# Side-chain choices in a minibinder for a Paenibacillus HEPN domain-containing protein

The target, a HEPN domain-containing protein from Paenibacillus (possibly one domain of it): MRYSEATKLLLKKSEGSFQSAKTDIENQIYDRAVSSLYYSAFQAVTAYMLHKEIRSKSHTQVRSFVNNELIRPGLISIELGKMYNKLMDMRSDADYSDTVTFTKDQVERLFEKVREFNLSIRNII

The starting 65-residue minibinder: QPDSMWDALYDFIEIIARHGGDDEVSRRAFAALDQLMDRLNRGDEDSDEAYEIVRRLRRLVRRMQ

Structure prediction before any mutation:
């Protein structure tokens, strides 16, 4: 497969971002955890896109791919797709908003949803 | 050649993956790739630091070809 090593490298990076989110949650840094969770999911989708010989060039292109090529054809559940779209919005708030905060419960539920999302992606690679 | 730092990242990933080495040059290239990916994920496409990483990657991948 043309991009098999590059796909593996991006999946490894995705797992690293997921573990960073775990550490952030343990340290009660919930805004960073949200960003790390988004990067983990984003990198997993980017790896799948490379597996399909598609290069992502922006966060918006990846979101469009999730909606049109993963959710619409049923490769990923609608619930997980909605989670990805919400997570992208939350990441923007986490990185750029001085007033938005996240609770432990919100972030822990998100952590488990991202685990499920990333597993679903790996299962179709 | 690449139209953006994202395109440059993917070009570097492809070259390094095809090289397949486990030598010092490869180790340095993977470390620099990680640094570039982290910056791009945070939206940093144009800092002096990002450009320095790209220059370092260019030098490293030239040694693979």
């Amino acid at each position: 497969m043309r991009y098999s090593e590059a796909t593996k490298l991006l999946l490894k990076k995705s797992e690293g971002s997921f573990q960073s989110a775990k550490t952030d949650i343990e340290n009660q840094i919930y805004d960073r955890a949200v960003s790390s969770l988004y990067y983990s999911a984003f990198q997993a989708v980017t790896a799948y896109m490379l597996h399909k010989e598609i290069r992502s060039k922006s966060h918006t292109q990846v979101r469009s791919f999730v909606n049109n090529e993963l959710i619409r054809p049923g490769l990923i559940s609608i619930e997980l797709g909605k989670m990805y779209n919400k997570l992208m919005d939350m990441r923007s708030d986490a990185d750029y908003s001085d007033t938005v905060t996240f609770t432990k419960d919100q972030v822990e539920r998100l952590f488990e949803k991202v685990r499920e999302f990333n597993l679903s992606i790996r299962n179709i690679i | 050649q690449p139209d953006s730092m994202w395109d440059a990242l993917y070009d570097f990933i492809e070259i390094i993956a095809r090289h397949g080495g486990d030598d010092e040059v490869s180790r340095r290239a993977f470390a620099a790739l990680d640094q570039l990916m982290d910056r791009l994920n945070r939206g940093d496409e144009d800092s002096d630091e990002a450009y320095e990483i790209v220059r370092r990657l260019r030098r490293l991948v030239r040694r693979m070809q």

The target site is mostly helical, with nonpolar residues (A6, L9, L10, L50), aromatic rings (Y38, Y39, F42) and polar or charged groups (K13, Q43, T46, R91), plus a loop from R55 to S58. All structures and binding outcomes here are computed predictions, not measurements.

Each design makes one substitution in the baseline, the best binder so far. The first baseline is the starting sequence, which cannot be placed reliably on the target.

## N41→A

What does alanine do at position 41 in binder helix 2?

Predicted binding is greatly improved, and this design becomes the baseline. The binder now has a defined pose, with A41 nestled against target Y38, Y39 and F42 and its backbone hydrogen bonding to target Y38 and R91. A compact methyl group probably suits this aromatic cluster better than a polar amide.

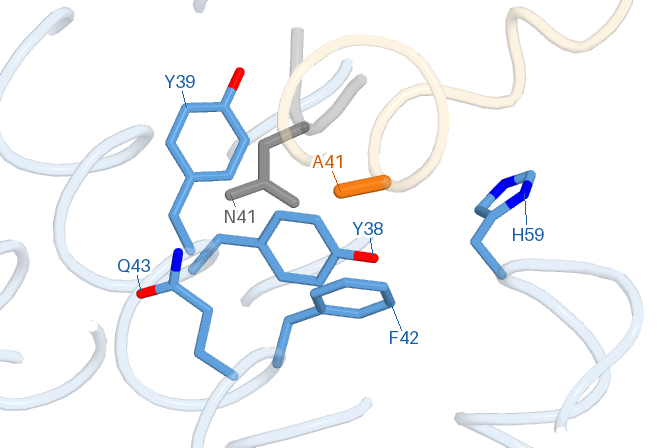
N41→A, with the old side chain gray, the new one orange, and target Y38, Y39, F42, Q43 and H59 blue. Throughout, dashed lines are the polar contacts of just the one model drawn; the discussion ignores those that don't recur across predictions.

## M37→R

How does arginine fare at position 37 of the same helix?

The design is predicted to bind far worse, so M37 stays. Methionine rests against target L10, F42 and Q43, whereas the arginine version has no reliable placement. This largely nonpolar patch likely cannot accommodate a charge.

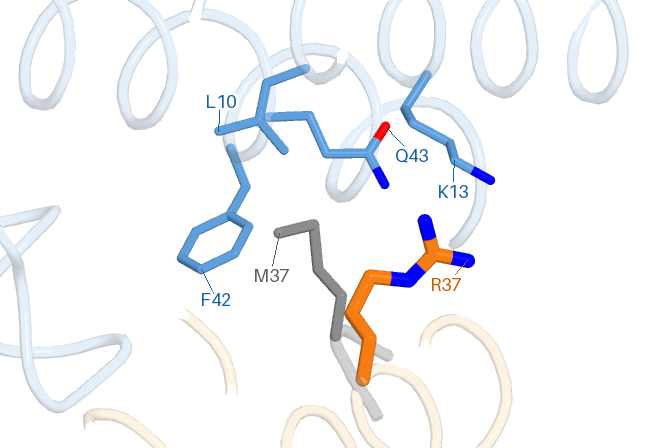
M37→R beside target L10, K13, F42 and Q43.

## F30→N

What follows when an amide replaces this ring in binder helix 2?

The substitution is expected to enhance affinity greatly and is carried forward. F30 lies against target L9 and K13, while N30 hydrogen bonds to K13. Binder I13 also gains contact with target L50, and binder E14 leaves target Y3. An amide may be a better partner for the lysine than a bulky ring.

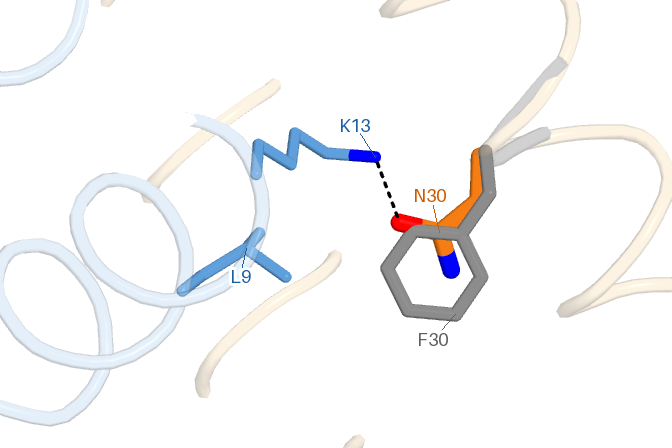
F30→N with target L9 and K13.

## D38→Q

What is the effect of glutamine at position 38 in binder helix 2?

Predicted binding is improved, and Q38 joins the baseline. Both residues touch target Y39, though only D38 makes a backbone hydrogen bond to it. Binder R42 gains a hydrogen bond to that tyrosine and binder A41 gains packing against target Y38, while contacts with target L50, R55 and H59 lapse. A neutral side chain may seat the helix better against the tyrosines.

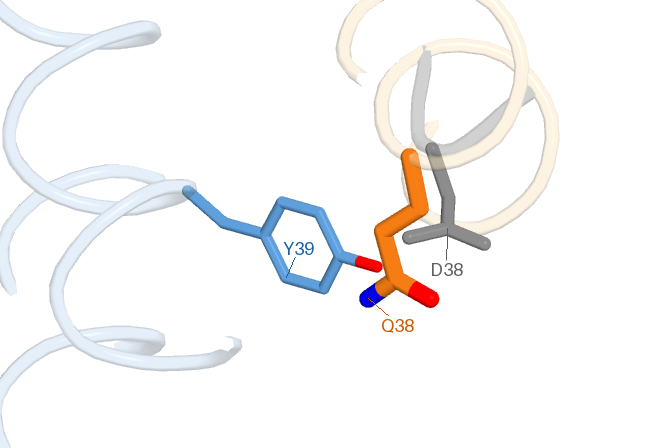
D38→Q next to target Y39.

## I13→T

How does threonine compare with isoleucine at position 13 in binder helix 1?

Predicted binding is essentially unchanged, and I13 remains. Either side chain meets target A6 and L10, suggesting that a smaller, uncharged, branched residue suffices. New contacts from binder Y10 to target T46 and binder D11 to target R55 bring no evident benefit.

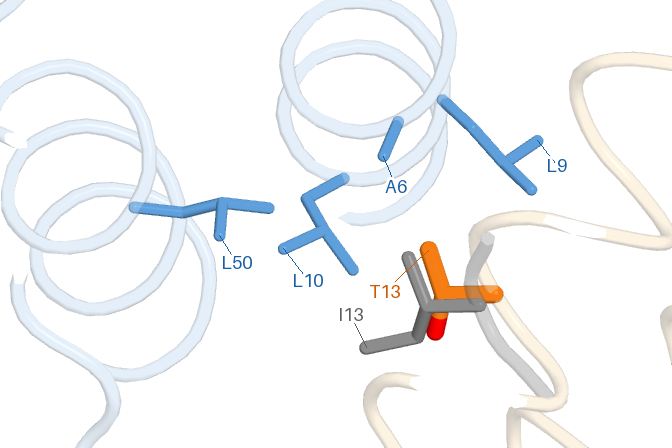
I13→T among target A6, L9, L10 and L50.

## N30→S

What happens when N30 in binder helix 2 shortens to serine?

Predicted binding is reduced, so the baseline keeps N30. Both residues make side-chain and backbone hydrogen bonds to target K13, so those bonds do not explain the difference. Shifts elsewhere might: binder Y10 loses target L50, and binder I13 trades target A6 and L10 for Y3 and L50.

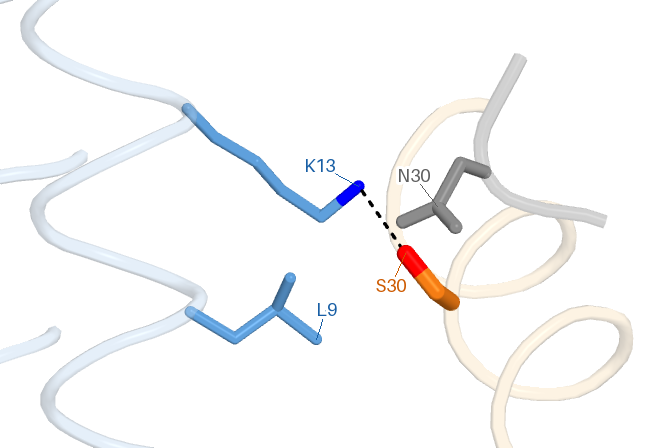
N30→S with target L9 and K13.

## R58→I

What does isoleucine do at position 58 in binder helix 3?

It is predicted to be harmless but is not adopted. Neither residue consistently touches the target, which probably explains why losing the charge matters little.

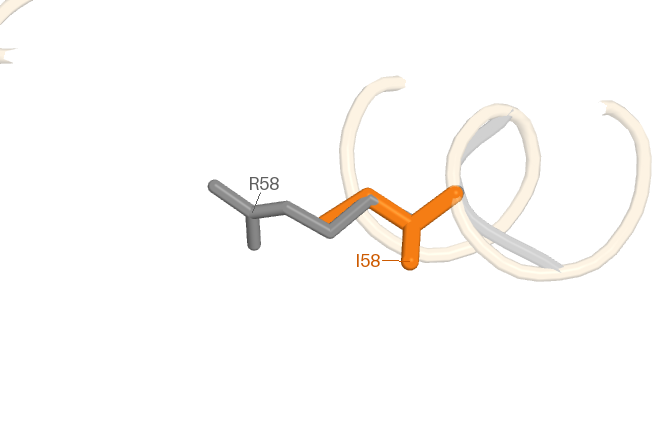
R58→I, with no target residue near enough to draw.

## D23→S

How does serine fare in place of this binder loop aspartate?

The design is predicted to bind about as well, and D23 stays. The position has no lasting target partner before or after.

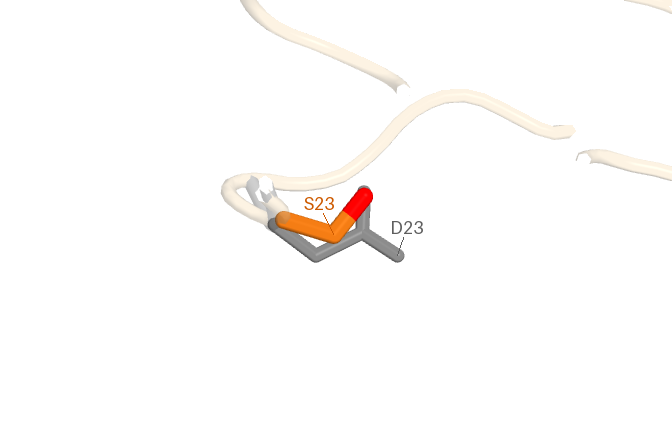
D23→S, with no target residue within drawing range.

## I13→K

What comes of putting lysine at position 13 in binder helix 1?

The substitution is expected to reduce affinity sharply and is discarded. I13 sits against target A6 and L10, but with lysine the binder finds no dependable pose. Burying a charge against these nonpolar residues is probably costly.

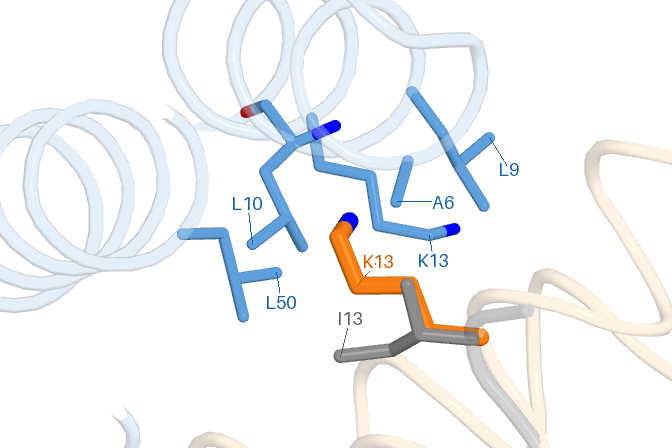
I13→K laid onto the baseline pose, with target A6, L9, L10, K13 and L50.

## L9→F

What does a phenyl ring do at position 9 in binder helix 1?

Predicted binding is about the same, so the binder keeps its leucine. That leucine has no steady partner, whereas phenylalanine reaches target L10 and T46, and binder I13 picks up target L9. The contacts do not explain why the extra packing yields no gain.

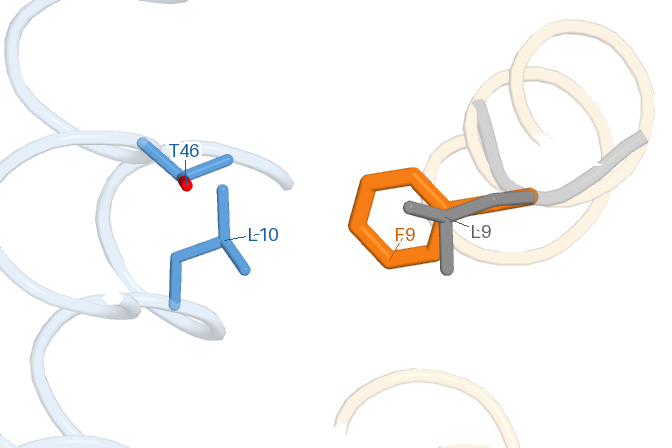
Binder L9→F beside target L10 and T46.

## D22→E

What is the effect of lengthening this acidic residue in a binder loop?

Expected affinity is essentially unchanged, and D22 is retained. Neither acid engages the target steadily, and an added contact between binder I13 and target L50 makes no apparent difference.

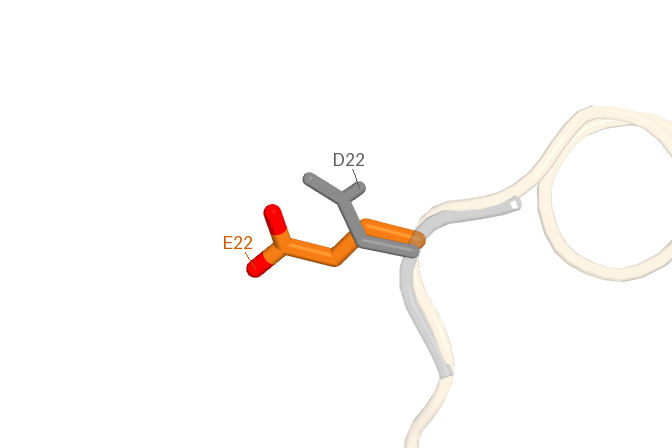
D22→E, with no target residue close enough to show.

## A41→G

How does glycine compare with alanine at position 41 in binder helix 2?

This design is predicted to bind worse, leaving A41 in place. The backbone hydrogen bond to target Y38 survives, but packing against target Y38, Y39 and F42 disappears. The methyl group seems to fill useful space, and glycine may also loosen the helix. Contacts gained elsewhere with target H59 and R55 do not compensate.

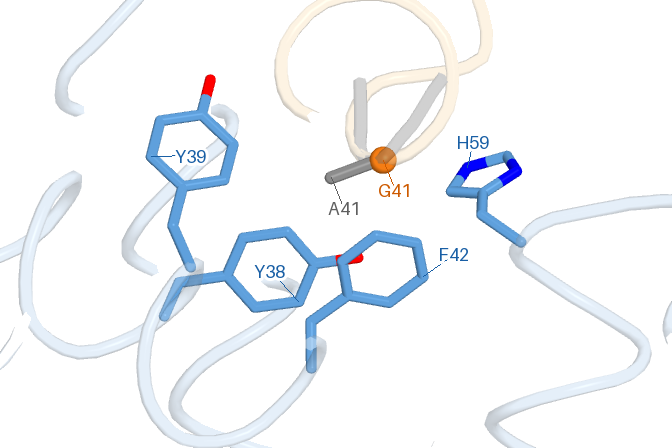
A41→G among target Y38, Y39, F42 and H59.

## I13→E

What happens with glutamate at position 13 in binder helix 1?

Predicted binding is greatly reduced, and I13 stays. The baseline's fit against target A6 and L10 gives way to an uncertain placement. Since threonine is tolerated while lysine and glutamate are not, the likely problem is a long, charged side chain of either sign.

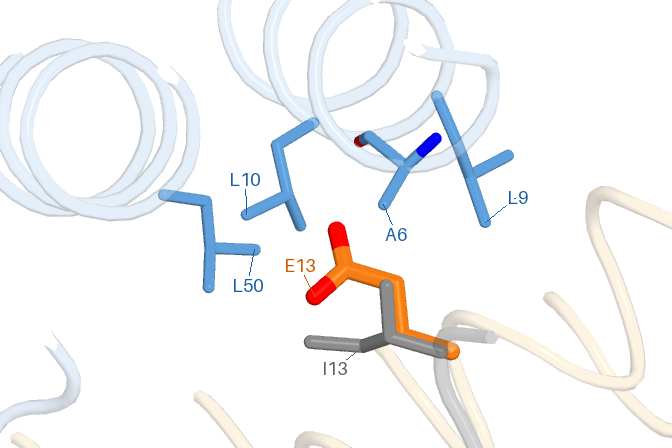
I13→E laid onto the baseline pose, with target A6, L9, L10 and L50.

## R42→Y

What follows when tyrosine replaces R42 in binder helix 2?

The substitution is predicted to be harmful and is dropped. Tyrosine keeps contact with target R91 and removes the positive charge beside it, but loses arginine's hydrogen bond to target Y39. Binder M37 also parts from target Q43. These losses may outweigh any relief from repulsion.

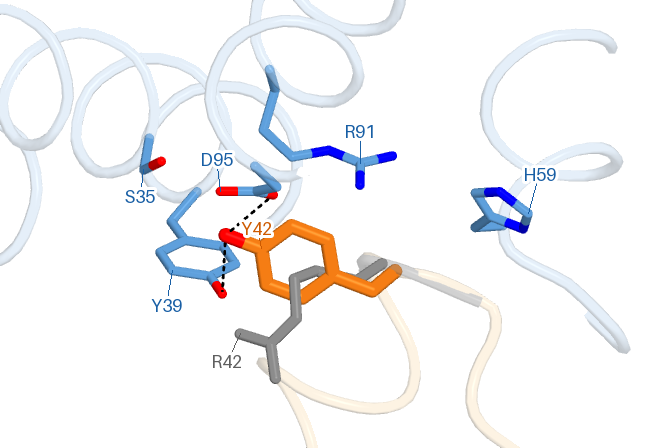
R42→Y with target S35, Y39, H59, R91 and D95.

## L40→V

How does valine fare at position 40 in binder helix 2?

Predicted binding holds level, so the baseline keeps L40. Leucine only grazes target F42 and H59, while valine settles against F42. Binder D7 and D11 gain salt bridges to target R55, yet these additions bring no clear advantage.

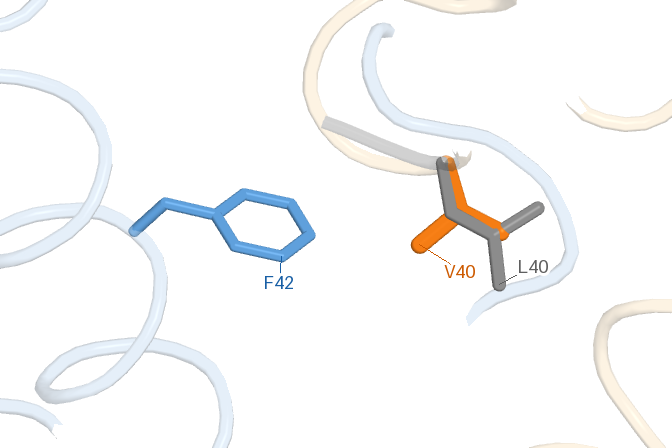
L40→V next to target F42.

## Y10→P

What does proline do at position 10 in binder helix 1?

The design is predicted to bind much worse and is set aside. Y10 leans on target L50 and R55 and hydrogen bonds to the backbone of target S56. With proline, the binder adopts a different pose in which P10 meets target K82. Proline lacks tyrosine's aromatic ring and hydroxyl and probably distorts the helix too.

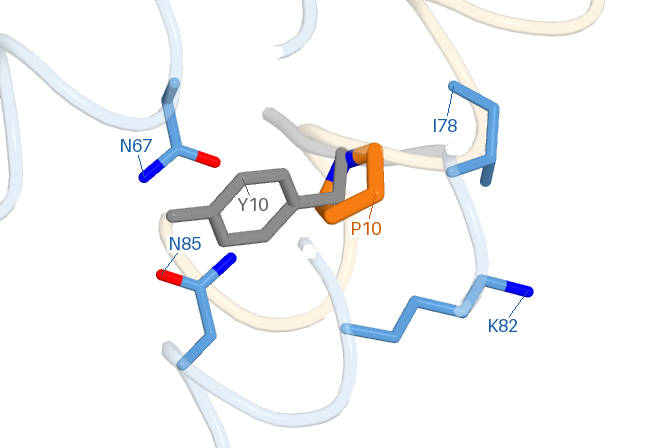
Y10→P with the old binder laid onto the new pose, near target N67, I78, K82 and N85.

## Y10→F

What if the same binder tyrosine becomes phenylalanine?

This is expected to reduce affinity, so Y10 remains. F10 touches target T46, L50, R55 and S56 but cannot make the hydrogen bond to the S56 backbone, which suggests that the hydroxyl matters. Binder R42 also loses its packing against target R91, while contacts appear elsewhere with target H59 and R55.

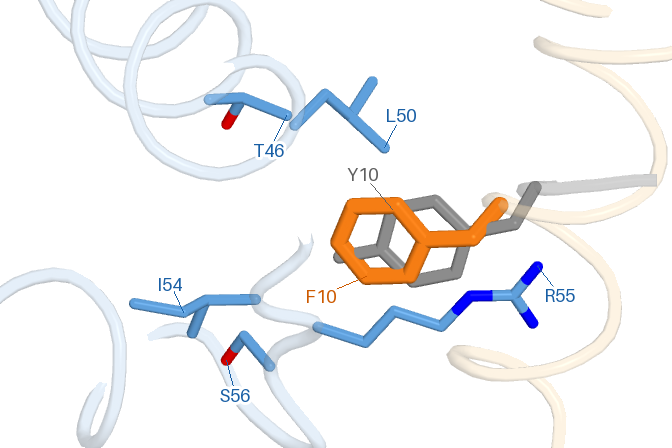
Y10→F among target T46, L50, I54, R55 and S56.

## D34→H

How does histidine compare with aspartate at position 34 in binder helix 2?

The substitution is predicted to be harmless, though it is not kept. D34 touches target K13 and forms a salt bridge with it, while H34 instead hydrogen bonds to target Q43. One polar interaction may offset the loss of the other.

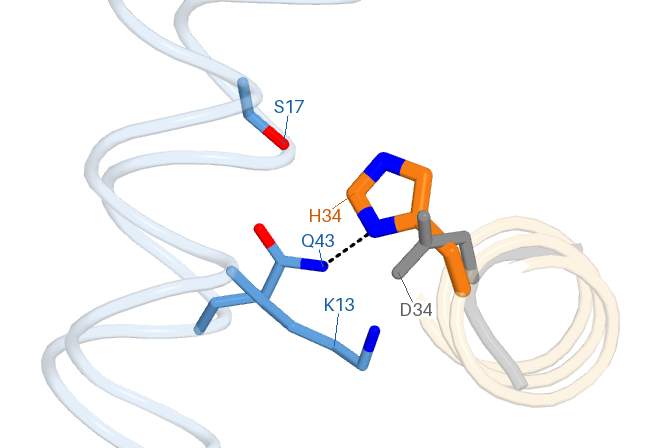
D34→H with target K13, S17 and Q43.

## The final design: N41→A, F30→N and D38→Q

The best design carries these three substitutions, has a confidently modeled interface and is predicted to bind far better than the start.

Its sequence: QPDSMWDALYDFIEIIARHGGDDEVSRRANAALDQLMQRLARGDEDSDEAYEIVRRLRRLVRRMQ

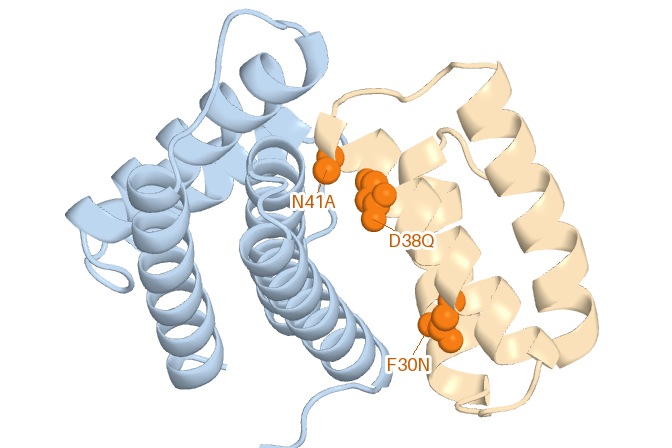
The final complex, with the target pale blue, the binder pale orange and the side chains changed by N41→A, F30→N and D38→Q as orange spheres.

## What this target wants from a binder

On binder helix 2, the predictions favor alanine at 41 against target Y38, Y39 and F42, nonpolar methionine at 37 against target L10, Q43 and T46, and asparagine at 30 beside target K13. Around target Y39, they favor neutral glutamine at binder position 38 and hydrogen-bonding arginine at 42. Binder position 34 accepts either aspartate or histidine.

On binder helix 1, they favor tyrosine at 10, reaching the backbone of target S56, and an uncharged, branched residue at 13 against target A6 and L10. Binder W6 and D7 also engage the target loop at K57, though neither is tested by substitution.

The predictions argue against lysine or glutamate at binder position 13, arginine at 37, proline or phenylalanine at 10, phenylalanine or serine at 30, asparagine or glycine at 41, and tyrosine at 42. The substitutions at 22, 23 and 58, which lack steady target contacts, offer no predicted gain, and neither does extra packing at 9 or 40.